The target was the sulfur carrier protein ThiS from a Nitrospinota bacterium.

Target sequence: MKIMVNGEKKMIADGATIKKMLGEIFKSETGHMAVAVNLNFVPRSEYEAFALKEGDDVEVVSPQAGG

Starting nanobody, numbered sequentially along the chain: DVQLVESGGGLVQAGGSLRLSCAASGFTYSDLLMYWGRQAPGKGREWVSGIFPITGRIAYASSVKGRFTISRDNAKNTLYLQMNNLKPEDTALYYCVKVTAPDGDYWDPDDIKAYWGQGTQVTVSS

Folding the sequences together gives this model.
């Protein structure tokens, strides 16, 4: 399925959760990433259960990225 | 603590323009999202436009794209919303939200904090 991640189109597995998306796109060092889906930040405890949908607008921010 | 004060609302005829301001005060380490939301009478809250400061990305809701422009003045710590070609369905309480990290390079995603303004009323008559 196709989603937007930080303004760029990405292809991820159908039915992927936030946690799966982070592993596929960012691969490592994801434990401190904050994720907003359609401008709503999702608590990290929900990453494993939050299923993404086709066309979702996802923003991922990291403490190291803001440097 | 962060305080947000909105201004610039009022009564305007359809087709008119307004410019909203959201003056932020207080100290923050990292801003993750700054956005305008609105709540129309009898409706739920909806987001209107936002800026993600770290990436620089700007987003607009489809209902306002091409009519509304978000901007900010970093020196004044102020977020703006220019609203053009206003329609009666834009009538709502407009509020700004700032989402911040509580610390610099080592913040925990679960410690993100949101600050809300009290809102400014926009009423569009035909």
């Amino acid at each position: 399925m196709k989603i937007m991640v930080n303004g760029e189109k990405k292809m991820i597995a159908d039915g992927a959760t936030i946690k799966k998306m982070l592993g596929e796109i960012f691969k490592s060092e994801t434990g401190h990433m904050a994720v907003a889906v359609n401008l709503n930040f999702v608590p990290r405890s929900e990453y494993e259960a939050f299923a993404l949908k086709e066309g979702d607008d996802v923003e991922v921010v990291s403490p190291q990225a803001g440097g | 603590d962060v305080q947000l004060v909105e201004s610039g609302g009022g009564l305007v005829q359809a087709g008119g323009s307004l410019r909203l301001s959201c003056a932020a005060s207080g100290f923050t380490y990292s801003d993750l999202l700054m956005y305008w939301g609105r709540q129309a009478p009898g409706k739920g809250r909806e987001w209107v436009s936002g800026i993600f400061p770290i990436t620089g990305r700007i987003a607009y809701a489809s209902s306002v794209k091409g009519r509304f422009t978000i901007s900010r003045d970093n020196a004044k710590n102020t977020l703006y919303l220019q609203m053009n070609n206003l329609k009666p369905e834009d009538t709502a309480l407009y509020y700004c939200v700032k989402v911040t990290a509580p610390d610099g390079d080592y913040w925990d995603p679960d410690d993100i904090k949101a600050y809300w303004g009290q809102g400014t009323q926009v009423t569009v008559s035909s």

All structures and binding outcomes described here were computed predictions rather than measurements.

## Round 1: Positions 50, 52 and 106

The starting design, the first reference, received Gly50Asn, Phe52Leu and Tyr106Phe. In CDR2, Gly50 had grazed the target's Leu39, and Phe52 had rested against Leu39 and Glu59; in CDR3, Tyr106 had brushed Pro63. Together the edits were predicted to diminish binding sharply. No reliable complex emerged, and no single edit could be blamed.

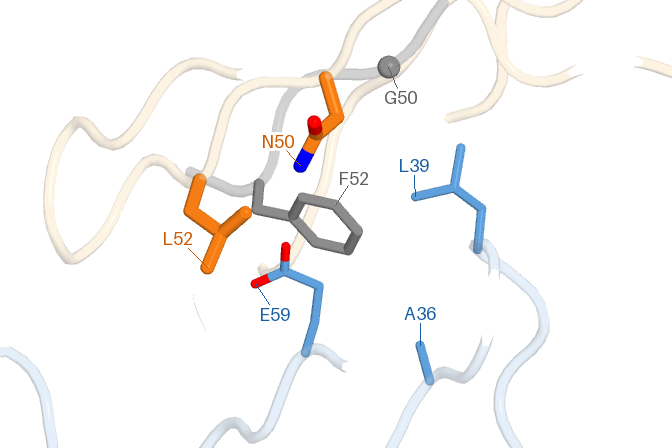
Phe52Leu and Gly50Asn near target Leu39 and Glu59, with old side chains gray, new ones orange and target residues blue. Each close-up shows one of several predicted models, with close polar atoms joined by dashes; the discussion ignores those that don't recur across predictions.

## Round 2: Position 112

Ile112Ala shortened a CDR3 side chain that had lain against the target's Phe41. This alone was predicted to diminish binding greatly, leaving the nanobody's placement uncertain. A methyl group probably could not cover the aromatic ring as isoleucine had.

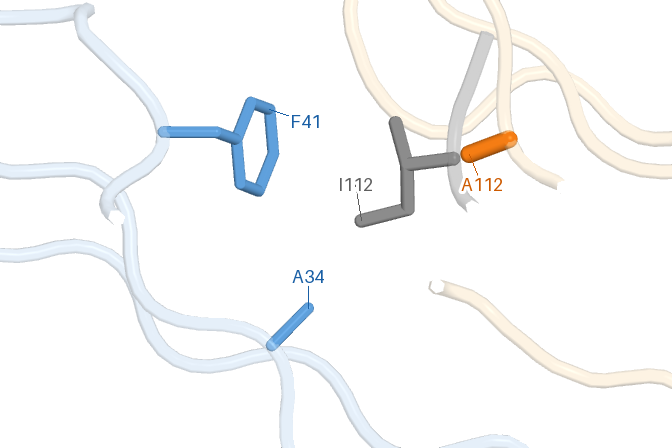
Ile112Ala, overlaid on the reference pose, near target Ala34 and Phe41.

## Round 3: Positions 50, 54 and 57

Gly50Gln, Ile54Val and Arg57Val altered CDR2. Gly50 had skimmed the target's Leu39, and Ile54 its Val61 and Ala65, while Arg57 had touched Gly7 and formed salt bridges with target Asp57 and Glu59. Predicted binding was much diminished, with no dependable pose. Losing the salt bridges was a plausible cause, as was crowding at position 50.

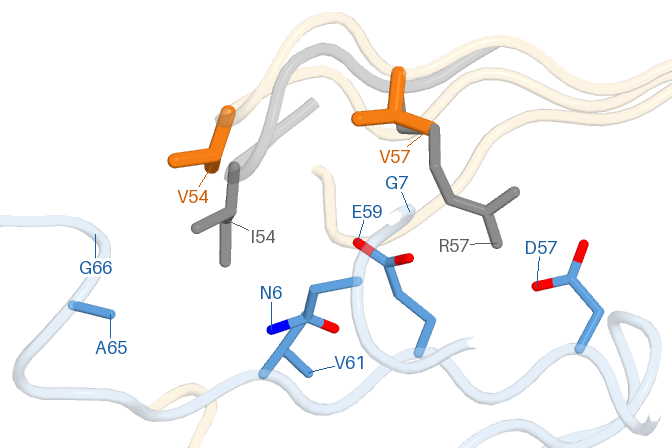
Arg57Val and Ile54Val, overlaid on the reference pose, near target Asp57, Glu59, Val61 and Ala65.

## Round 4: Position 33

Leu33Val trimmed a CDR1 residue that had contacted the target's Leu39 and Phe41. Binding was predicted to stay about the same, and the edit was not retained. Valine kept only Phe41, but the nanobody's Tyr35 gained a hydrogen bond to target Asn40, perhaps offsetting the loss.

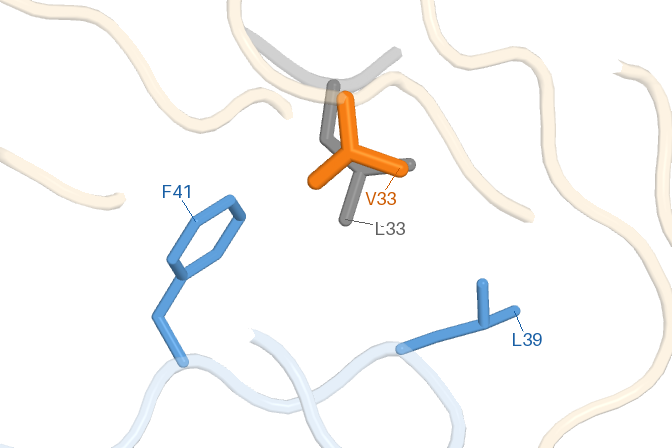
Leu33Val beside target Leu39 and Phe41.

## Round 5: Position 52

Phe52Tyr added a hydroxyl to the ring lying against the target's Leu39 and Glu59. Predicted binding hardly changed, so the reference kept phenylalanine. Tyrosine met Ala36 and Glu59, suggesting that either ring could fill this space.

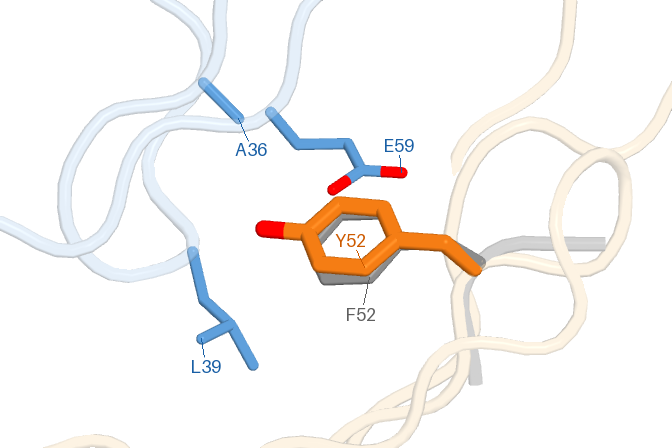
Phe52Tyr beside target Ala36, Leu39 and Glu59.

## Round 6: Position 52

Phe52Leu, now alone, replaced the same ring at the target's Leu39 and Glu59 with a smaller, branched group. It was predicted to diminish binding severely. No convincing complex formed, so hydrophobicity without a broad, flat surface seemed insufficient. This edit could by itself have accounted for round 1.

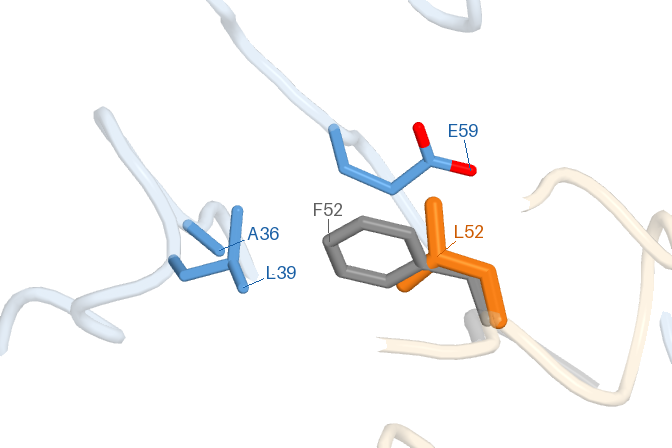
Phe52Leu, overlaid on the reference pose, near target Ala36, Leu39 and Glu59.

## Round 7: Positions 34, 107 and 109

Met34Thr, Trp107Tyr and Pro109Val came together. The nanobody's Met34 had made no steady target contact; Trp107 had covered the target's Ala34, Ser62 and Pro63, and Pro109 its His32, Met33 and Ala34. The set was predicted to diminish binding markedly and gave no trustworthy pose. Shrinking the tryptophan or disturbing the nanobody's fold at position 34 might have contributed, but neither was isolated.

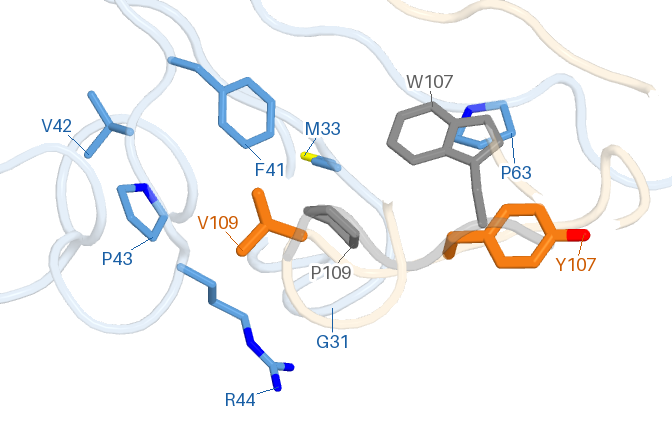
Pro109Val and Trp107Tyr near target Met33, Phe41, Arg44 and Pro63.

## Round 8: Position 52

Phe52Lys put a positive charge in place of the ring contacting the target's Leu39 and Glu59. Predicted binding diminished steeply, and the complex was poorly defined. Any attraction to Glu59 apparently could not replace aromatic packing, consistent with the tyrosine and leucine results.

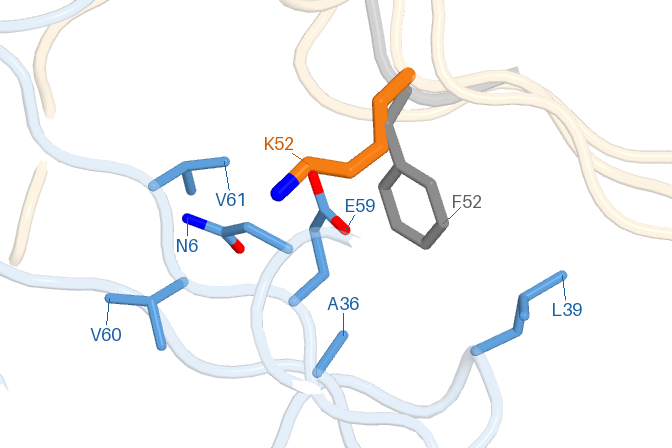
Phe52Lys, overlaid on the reference pose, near target Leu39, Glu59 and Val61.

## Round 9: Positions 33, 107 and 110

This round combined Leu33Ile, Trp107Tyr and Asp110Tyr. Leu33 had met the target's Leu39 and Phe41, and Trp107 its Ala34, Ser62 and Pro63. Asp110 had held target Arg44 through a salt bridge and a hydrogen bond to its backbone. The trio was predicted to diminish binding heavily, without a credible pose. Weakening two CDR3 contacts at once was a possible explanation.

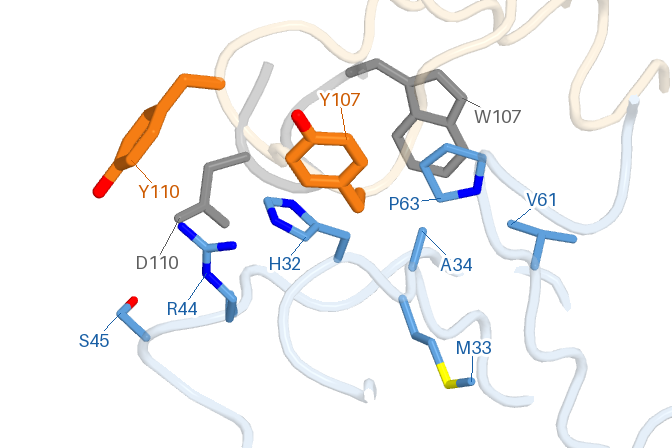
Trp107Tyr and Asp110Tyr, overlaid on the reference pose, near target Ala34, Arg44 and Pro63.

## Round 10: Positions 32, 52 and 107

Leu32Val, Phe52His and Trp107Ser each reduced a side chain. On the target, Leu32 had touched Phe41 and Val61, Phe52 had touched Leu39 and Glu59, and Trp107 had spanned Ala34, Ser62 and Pro63. Binding was predicted to be far weaker. No stable placement was found, probably because nonpolar surface was removed at all three sites.

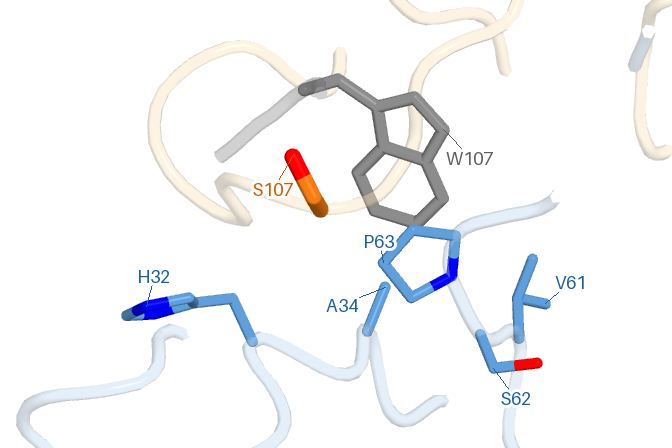
Trp107Ser near target Ala34, Val61, Ser62 and Pro63.

## Round 11: Positions 33, 99 and 112

Leu33Val, Val99Trp and Ile112Leu changed three residues that had all contacted the target's Phe41, with Leu33 also reaching Leu39. They were predicted to boost binding greatly, and the variant became the reference.

Val33 and Leu112 preserved the earlier contacts, while Trp99 lay against both Phe41 and Asn40 and hydrogen-bonded to the latter. The nanobody's Tyr35 also gained packing and a hydrogen bond with Asn40, although its Thr55 lost a hydrogen bond to target Glu59. Tryptophan, with a large ring and an NH donor, plausibly suited these adjoining aromatic and polar residues. Leu33Val alone had been neutral, but the shares of the three edits remained unresolved.

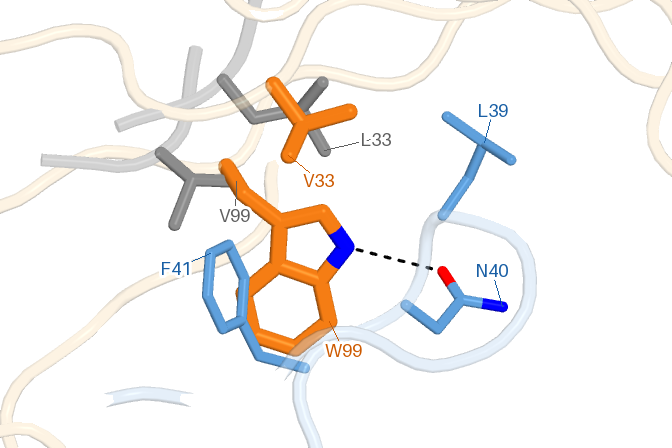
Val99Trp and Leu33Val beside target Leu39, Asn40 and Phe41.

## Round 12: Positions 35, 99 and 110

The new reference received Tyr35Asn, Trp99Tyr and Asp110Tyr. Tyr35 and Trp99 had both hydrogen-bonded to the target's Asn40, while touching Leu39 and Phe41 respectively, and Asp110 had paired with Arg44. This was predicted to diminish binding drastically. The pose became unreliable, perhaps because both partners of Asn40 changed along with a charge pair.

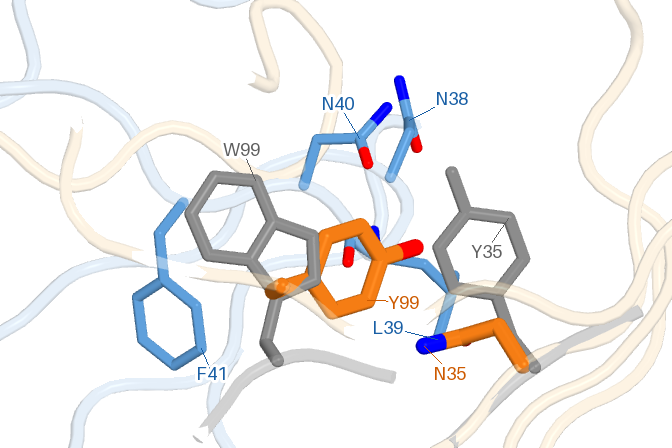
Trp99Tyr and Tyr35Asn, overlaid on the reference pose, near target Leu39, Asn40 and Phe41.

## Round 13: Position 35

Tyr35Val removed the CDR1 phenol that had lain along the target's Leu39 and Asn40 and hydrogen-bonded to Asn40. The single edit was predicted to diminish binding strongly, and no clear interface remained. Valine presumably lacked both the reach and the polar group needed.

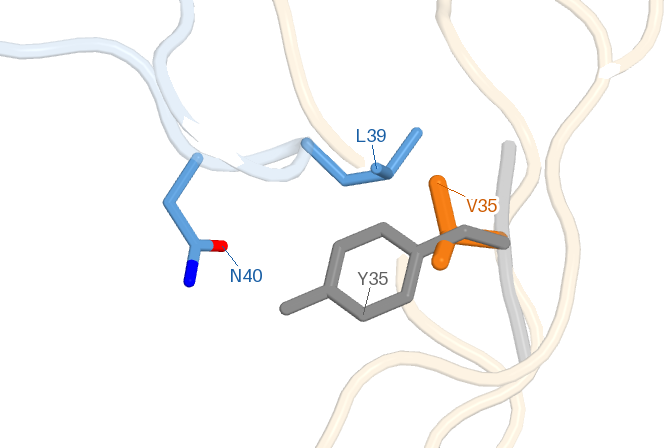
Tyr35Val, overlaid on the reference pose, near target Leu39 and Asn40.

## Round 14: Positions 32, 35 and 110

Leu32Gly, Tyr35Gln and Asp110Ser altered residues that had engaged, respectively, the target's Phe41, its Leu39 and Asn40, and its Arg44. Predicted binding was again greatly diminished, with the docking uncertain. Glutamine could still form hydrogen bonds but lacked a ring, and the other edits removed a hydrophobic contact and a charge; any of these might have mattered.

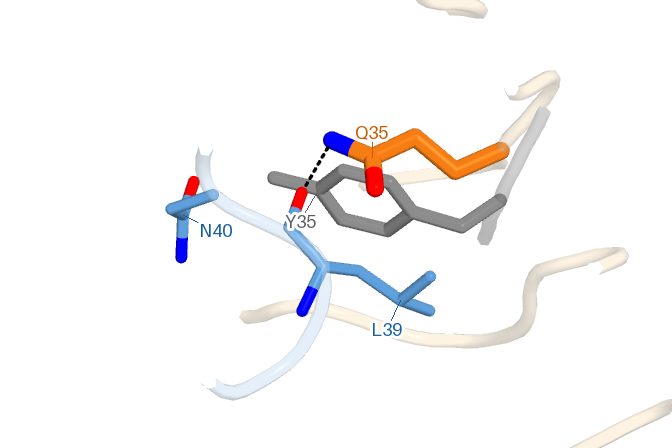
Tyr35Gln beside target Leu39 and Asn40.

## Round 15: Positions 32, 105 and 109

Leu32Ile, Asp105Ser and Pro109Ile were tested together. Leu32 had contacted the target's Phe41, Asp105 had skimmed its terminal Ala65, Gly66 and Gly67, and Pro109 had sat against His32, Met33, Ala34 and Arg44. The combination was predicted to diminish binding substantially. No dependable complex resulted, and the contacts did not explain why.

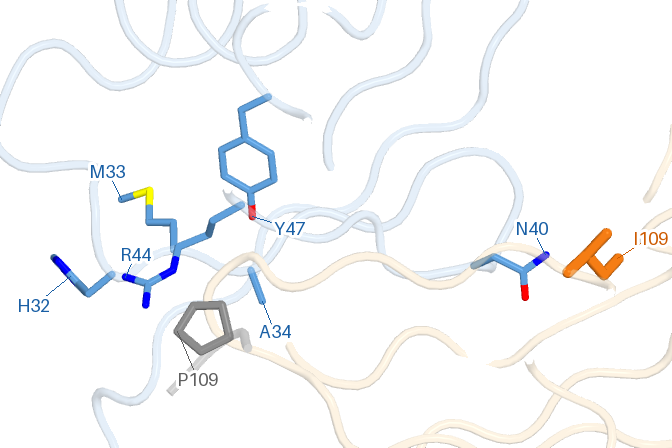
Pro109Ile, overlaid on the reference pose, near target His32, Met33, Ala34 and Arg44.

## Round 16: Position 109

Pro109Val alone replaced the proline lying against the target's His32, Met33, Ala34 and Arg44. It was predicted to boost binding and was carried into a new reference.

Valine kept Ala34 and Arg44 and exchanged the other two for Phe41. The nanobody's Tyr106 now met target Gln64, and Trp107 gave up Ser62 but hydrogen-bonded to the backbone of Pro63. Asp110 lost its packing and salt bridge with Arg44, keeping the backbone hydrogen bond. Releasing proline's constraint may have let CDR3 settle while adding cover over Phe41. The loss in round 7 therefore probably arose from the accompanying edits, though the reference had differed then.

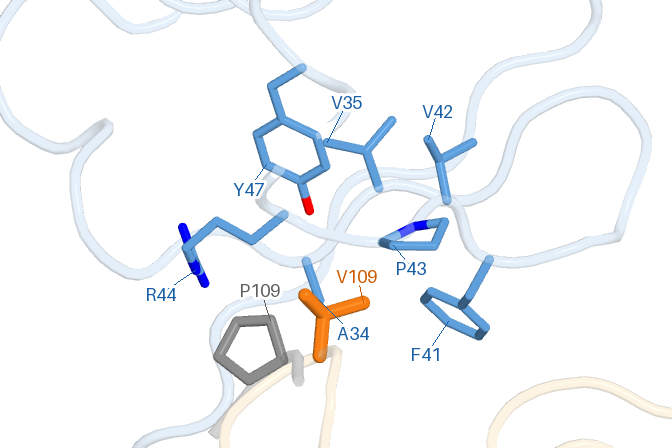
Pro109Val beside target Ala34, Phe41 and Arg44.

## Round 17: Position 50

Gly50Arg placed a long, charged side chain where glycine had only grazed the target's Leu39. A large drop in binding was predicted, with no well-defined pose. There was probably too little room, which would also fit the variants carrying asparagine or glutamine here.

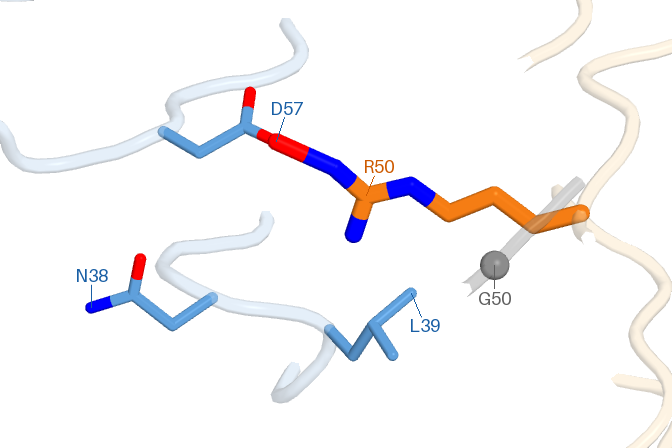
Gly50Arg near target Asn38, Leu39 and Asp57.

## Round 18: Positions 35, 55 and 106

Tyr35Arg was combined with Thr55Gln and Tyr106Phe. Tyr35 had engaged the target's Leu39 and Asn40, Thr55 had brushed Glu59, and Tyr106 had rested against Gln64. The edits were predicted to diminish binding sharply and left the complex unresolved. Losing Tyr35 was a likely cause, since every variant without it had fared similarly.

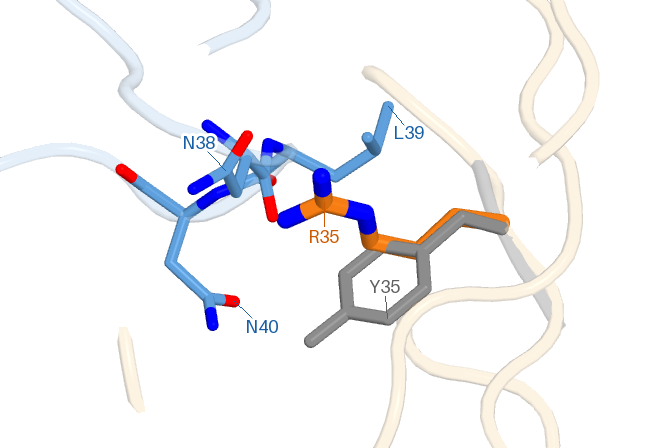
Tyr35Arg, overlaid on the reference pose, near target Asn38, Leu39 and Asn40.

## The final design and the target's preferences

The best design came from round 16 and carried Leu33Val, Val99Trp, Pro109Val and Ile112Leu. It had a confidently modelled interface and was predicted to bind far better than the start.

Final sequence: DVQLVESGGGLVQAGGSLRLSCAASGFTYSDLVMYWGRQAPGKGREWVSGIFPITGRIAYASSVKGRFTISRDNAKNTLYLQMNNLKPEDTALYYCVKWTAPDGDYWDVDDLKAYWGQGTQVTVSS

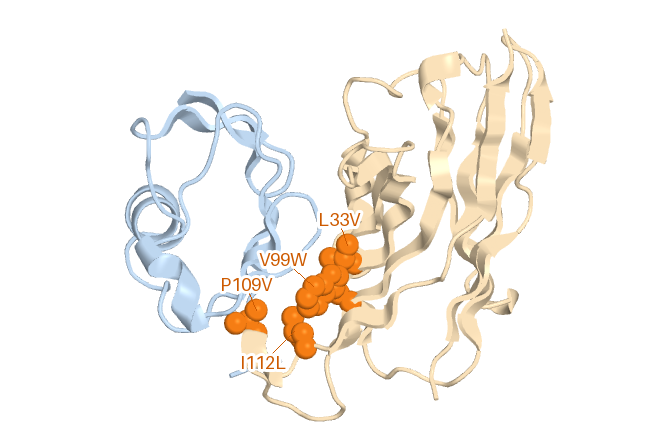
The final complex, with the target pale blue, the nanobody pale orange and side chains differing from the start as orange spheres.

The predictions favored enclosing the target's Phe41 with nonpolar side chains, supplied by the nanobody's Leu32, Val33, Trp99, Val109 and Leu112. They also favored hydrogen-bonding aromatics, Tyr35 and Trp99, at target Asn40, and phenylalanine or tyrosine at nanobody position 52, beside target Glu59.

Around this core, the favored design kept Arg57 against the target's Asp57 and Glu59, Asp108 and Asp110 at its Arg44, and Trp107 over its Ala34, Val61 and Pro63, although none of these was edited alone. The predictions argued most directly against alanine at nanobody position 112, valine at 35, leucine or lysine at 52, and a bulky arginine in place of Gly50.